Mutating a nanobody against a Gracilibacillus DUF3055 family protein

The target, a DUF3055 family protein from Gracilibacillus: MEHNKPEYLLDNNEESSTRFISFKGDTERFDLAIISSKSLKNDFLVMDLNSNKYSKVNAATIDKANYLEHAFQYNEMEAEDFRFYVRPLLNEN

The starting nanobody, numbered sequentially rather than by an antibody scheme: QVQLVESGGGSVQAGGSLRLSCVASGDILSIYTLGWFRQAPGKEREGVAALRVSTGTTYYADSVKGRFTVSLDNAKNTVYLQMNSLKPEDTALYYCAAKAYLYDSSGRLYAKKYWGQGTQVTVSA

All structures and binding effects here are computed, not measured, and may be mistaken.

Step 1. Y59K changes a tyrosine in the binder's CDR2 that lies against target Glu76 and Glu80 and hydrogen bonds to the latter. Predicted engagement is reduced relative to the starting design, which remains the incumbent, our best design so far. The variant cannot be placed reliably on the target. Lysine looks like a natural partner for glutamates, but its charge apparently cannot replace the ring's broad surface.

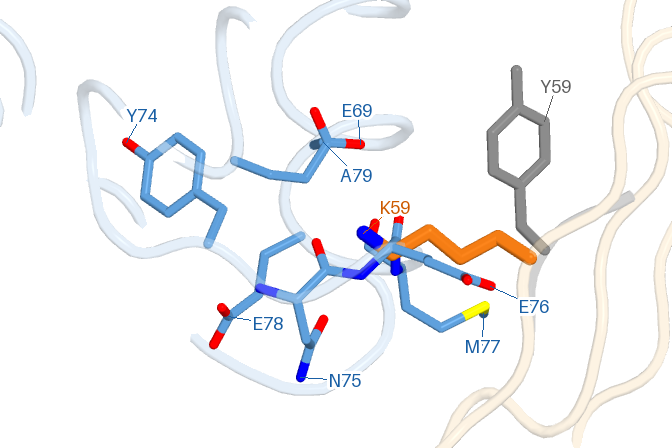
Y59K overlaid on the earlier pose near target Glu76 and Met77, with the old side chain gray, the new one orange and target residues blue. The close-ups each come from a single predicted structure, whose polar contacts are dashed; the text counts only contacts that most of the models share.

Step 2. Y101F removes the hydroxyl from a CDR3 tyrosine that contacts target Phe84 and Pro88 and hydrogen bonds to the backbone of Arg83 and Phe84. The mutation seems to help predicted binding, and the variant becomes the incumbent. Phe101 gives up those hydrogen bonds but, like binder Leu109, now also rests against target Arg87. Elsewhere, binder Tyr32 loses its hydrogen bond to that arginine, and binder Tyr60 and Lys65 lose their polar links to target Glu76. Better packing may outweigh these losses.

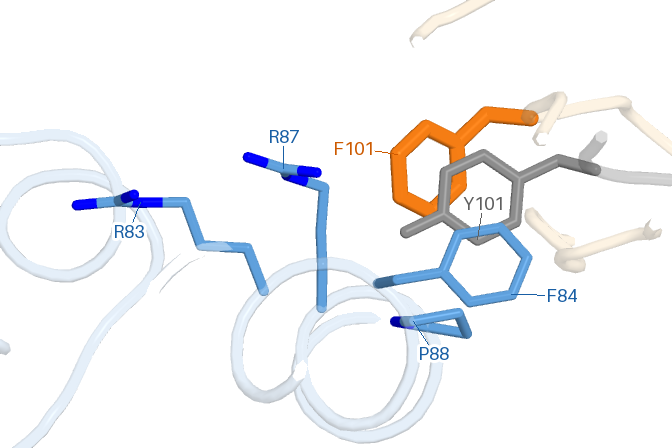
Y101F beside target Arg83, Phe84, Arg87 and Pro88.

Step 3. A111P+K113I changes two CDR3 residues that touch target Phe84; the lysine also hydrogen bonds to target Tyr85. Modelled engagement intensifies, and both mutations are carried forward. Pro111 covers target Phe84, Tyr85 and Pro88, Ile113 keeps only Phe84, and binder Leu109 leaves target Arg87. Fuller coverage of this nonpolar helical patch is a plausible cause, though neither mutation can be credited alone.

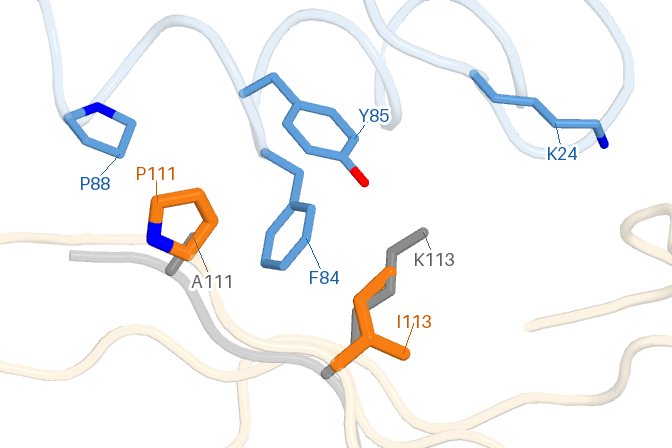
A111P+K113I with target Lys24, Phe84, Tyr85 and Pro88.

Step 4. K112E reverses the charge of a CDR3 lysine that only grazes target Phe84. The predicted effect is a large drop in engagement, so the incumbent stays. No dependable complex emerges, and the lysine's marginal contact does not explain why. Added negative charge may be unwelcome near an acidic target, or may disturb the loop.

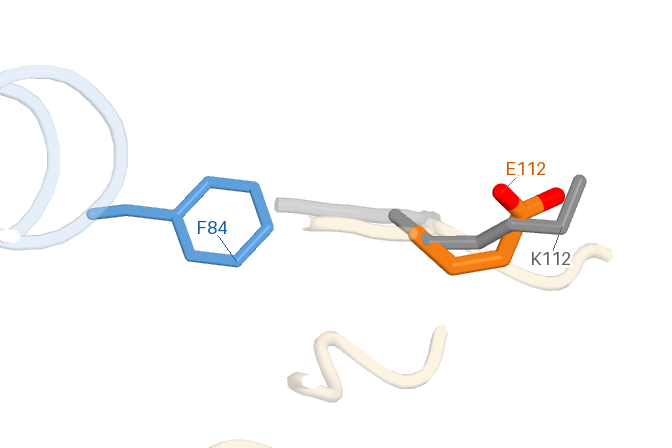
K112E overlaid on the earlier pose near target Phe84.

Step 5. K99I replaces a CDR3 lysine that forms salt bridges with target Asp26 and Asp81 and leans on Phe84. It seems to hurt computed binding severely and is dropped. The variant has no trustworthy docked position. Isoleucine offers hydrocarbon surface but cannot pair with aspartates, so the lost charge is the likely problem.

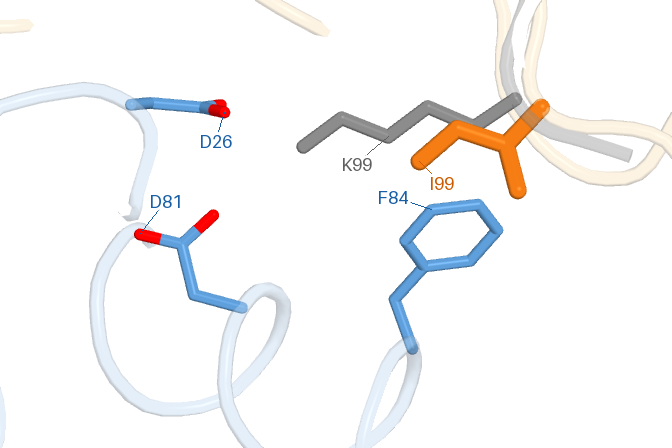
K99I overlaid on the earlier pose with target Asp26, Asp81 and Phe84.

Step 6. P111L exchanges the CDR3 proline that sits against target Phe84, Tyr85 and Pro88. Predicted engagement wanes, and proline is retained. Leucine reaches the same residues, so the contacts alone give no explanation. Proline's compact ring may fit more closely, or its restricted backbone may hold the loop in a useful shape.

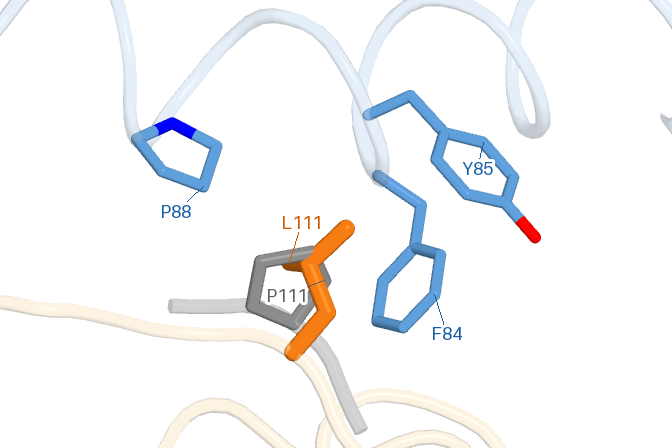
P111L beside target Phe84, Tyr85 and Pro88.

Step 7. I113F puts an aromatic ring in place of the CDR3 isoleucine touching target Phe84. Expected engagement falls far below that of the incumbent, which stands. The variant finds no convincing binding arrangement. Since both lysine and isoleucine are accommodated here, the trouble is probably the width and rigidity of the ring.

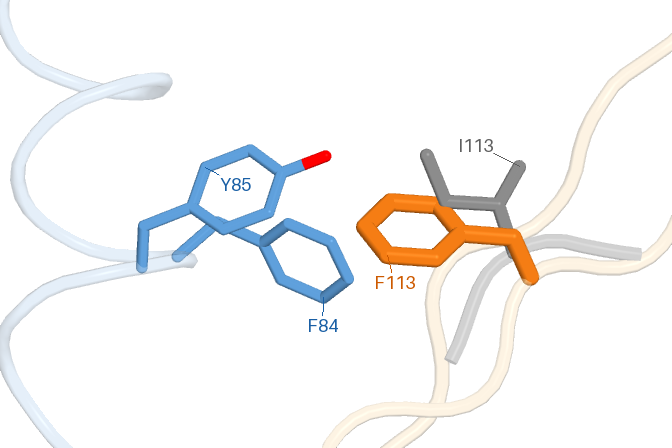
I113F overlaid on the earlier pose with target Phe84 and Tyr85.

Step 8. A100Y enlarges a CDR3 alanine that just brushes target Phe84. The mutation seems not to matter for predicted binding and is not kept. Tyrosine makes equally marginal contact. Binder Tyr32 shifts its packing from target Arg87 to Phe84, while binder Tyr60 and Asp62 gain hydrogen bonds to target Glu76 and Asn75, respectively. Extra contacts in a model need not mean a better design.

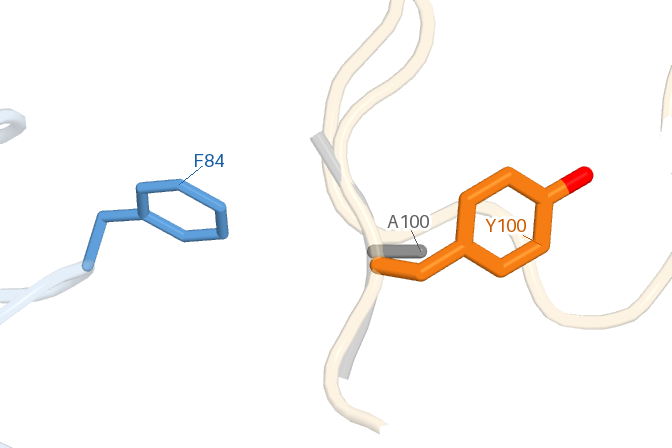
A100Y near target Phe84.

Step 9. L109F alters the CDR3 leucine resting on target Pro88. Modelled engagement persists essentially unchanged, so leucine stays. Phenylalanine rests on the same proline, and binder Arg108 gains a salt bridge to target Glu92. Either hydrophobic side chain appears sufficient for this contact.

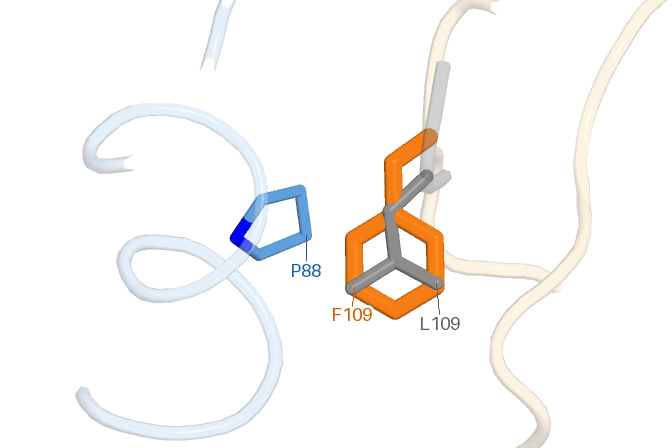
L109F beside target Pro88.

Step 10. T58A trims a CDR2 threonine that scarcely reaches target Glu76. Predicted engagement improves, and this variant becomes the incumbent. Alanine is just as peripheral, so direct contacts do not account for the gain. An indirect effect on the shape of CDR2 is possible.

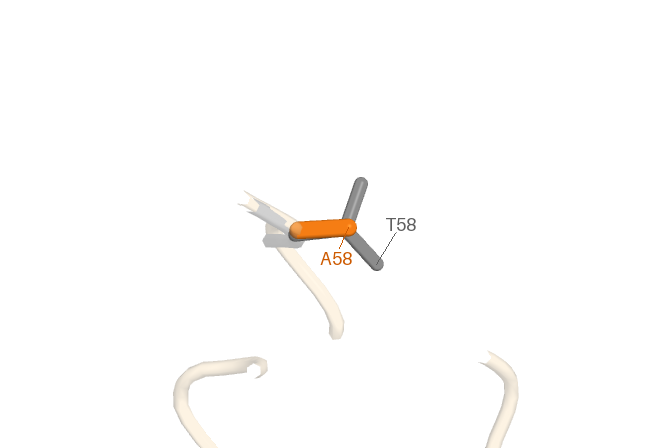
T58A, with no target residue close enough to draw.

Step 11. F101W enlarges the CDR3 ring lying against target Phe84, Arg87 and Pro88. It seems to make little difference to computed binding, and Phe101 remains. Tryptophan preserves that packing and adds a hydrogen bond to the Phe84 backbone. Meanwhile, binder Tyr32 and Arg52 move away from target Arg87, and Arg52 loses its salt bridge to target Asp63. The gains and losses may roughly cancel.

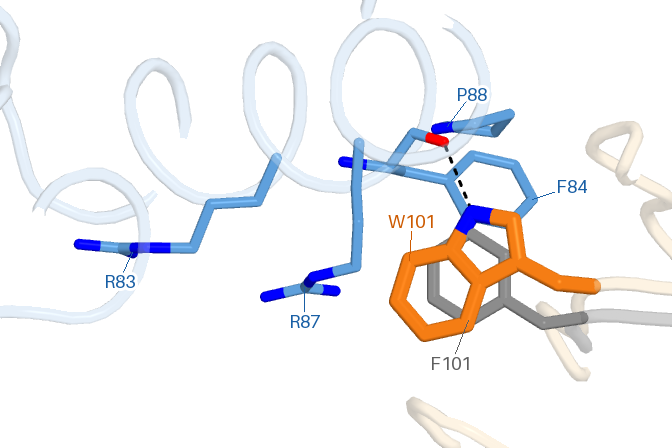
F101W with target Arg83, Phe84, Arg87 and Pro88.

Step 12. L29S substitutes a small polar residue for a CDR1 leucine that has no lasting contact with the target. Predicted engagement holds about level, and the incumbent is unchanged. Serine finds no steady partner either, which probably explains the indifference.

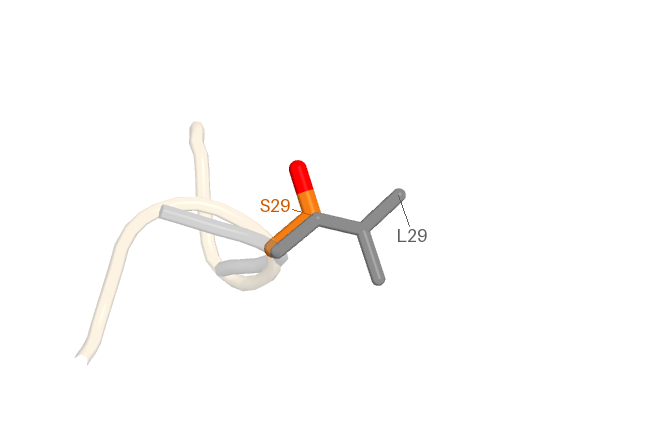
L29S, with no target residue near enough to show.

Step 13. Y103R introduces a positive charge at a CDR3 tyrosine that makes no consistent target contact. Expected engagement is comparable to the incumbent's, and the mutation is set aside. Arginine also stays unpaired, suggesting that positive charge does little against this acidic target unless it is suitably placed.

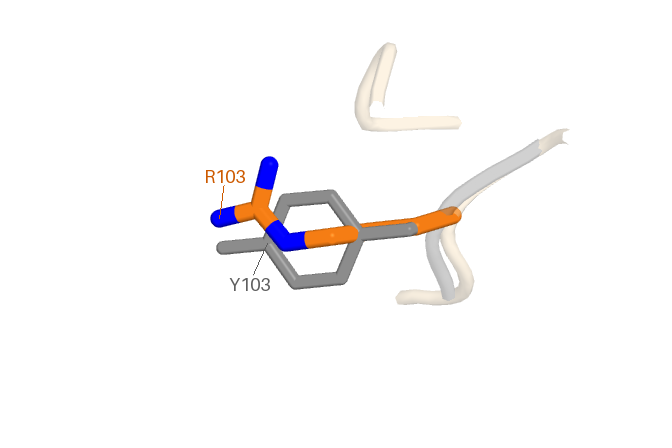
Y103R, with no target residue within drawing range.

Step 14. F101P replaces the binder ring that meets target Phe84, Arg87 and Pro88 with proline. This seems to damage predicted binding badly and is rejected. The complex can no longer be modelled with confidence. Proline probably cannot span the same surface, and it may also bend CDR3 unfavorably.

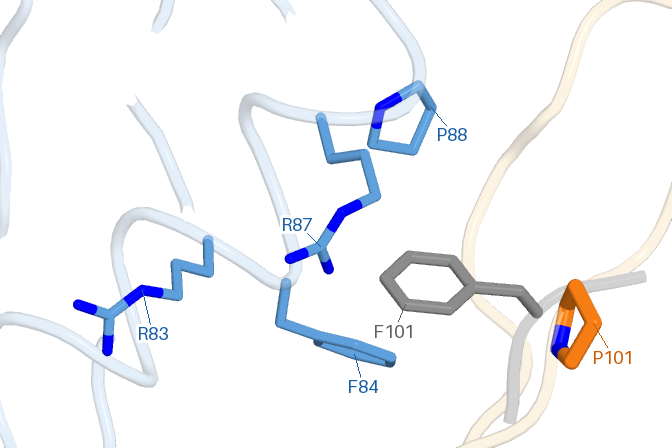
F101P overlaid on the earlier pose with target Arg83, Phe84, Arg87 and Pro88.

Step 15. F101M swaps the same ring, packed against target Phe84, Arg87 and Pro88, for a flexible hydrophobic chain. Computed engagement weakens, so the incumbent holds. Methionine still touches all these partners. A flat, rigid ring likely covers them better and loses less freedom of movement on binding.

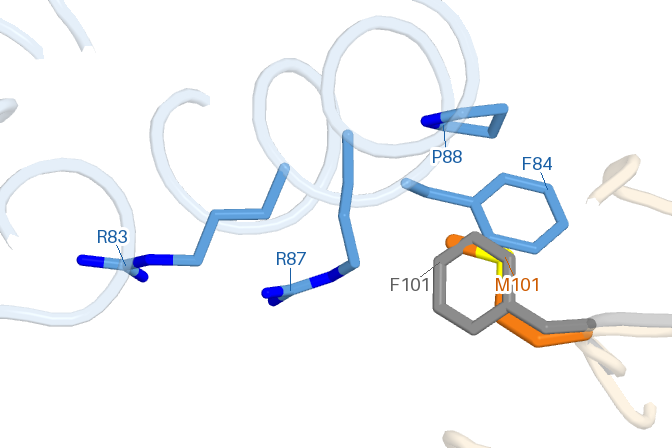
F101M beside target Arg83, Phe84, Arg87 and Pro88.

Step 16. Y59W+F101Y changes binder Tyr59, now against target Glu76, Met77 and Glu80, and binder Phe101, against target Phe84, Arg87 and Pro88. Predicted engagement is reduced, and neither mutation is kept. Trp59 retains its neighbors. Tyr101 regains its hydrogen bonds to the target backbone at Arg83 and Phe84, and trades packing against Arg87 for a hydrogen bond to it. Binder Tyr32 loses its hydrogen bond to target Glu80. The result agrees with step 2, but tryptophan's share cannot be separated.

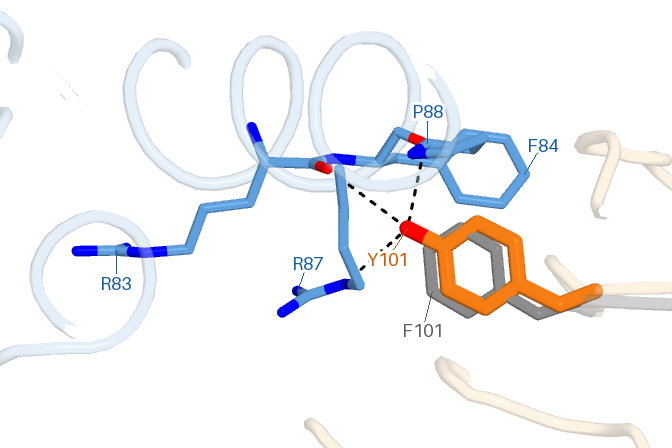
F101Y with target Arg83, Phe84, Arg87 and Pro88.

Step 17. R52D reverses the charge of a CDR2 arginine that forms salt bridges with target Asp63 and Glu80 while lying close to target Arg83 and Arg87. It seems to hurt predicted binding greatly, and arginine stays. No reliable placement is found. The short aspartate presumably repels the target's acids, and any attraction to its arginines fails to compensate.

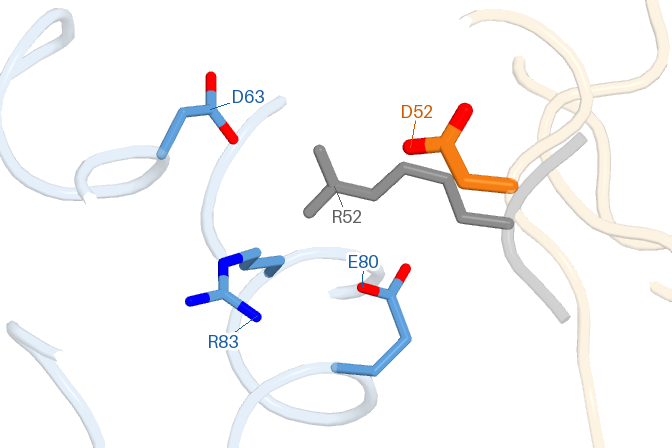
R52D overlaid on the earlier pose with target Asp63, Glu80 and Arg83.

The best design overall carries T58A+Y101F+A111P+K113I, has a confidently modelled interface, and is predicted to bind far better than the start.

Its sequence: QVQLVESGGGSVQAGGSLRLSCVASGDILSIYTLGWFRQAPGKEREGVAALRVSTGTAYYADSVKGRFTVSLDNAKNTVYLQMNSLKPEDTALYYCAAKAFLYDSSGRLYPKIYWGQGTQVTVSA

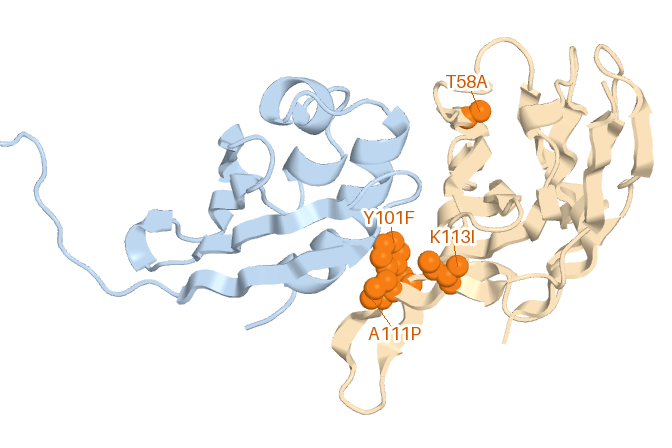
The final complex, with the target pale blue, the binder pale orange and the side chains that differ from the start as orange spheres.

What does this target want from a binder? The predictions favor close, largely nonpolar packing of CDR3 over target Phe84, Tyr85, Arg87 and Pro88. Binder position 101 does best with phenylalanine or tryptophan, ahead of tyrosine and methionine and far ahead of proline. Pro111 and Ile113 are favored as a pair, and position 109 accepts leucine or phenylalanine.

Around that patch, the predictions favor long, positive side chains at binder positions 52 and 99, facing target Asp63 and Glu80 and target Asp26 and Asp81, respectively. They also favor keeping binder Tyr59 against target Glu76, Met77 and Glu80, and, for unclear reasons, alanine at binder position 58. Binder Tyr32 meets target Glu80 and Arg87, and framework residues Phe37, Glu44 and Gly47 meet target Lys24 or Asp26, but their preferences are untested.

The models argue against acidic residues at binder positions 52 and 112, removing the charge at 99, lysine at 59, and bulkier hydrophobic residues such as leucine at 111 or phenylalanine at 113. The mutations tried at 29, 100 and 103, which have little or no target contact, offer no predicted benefit.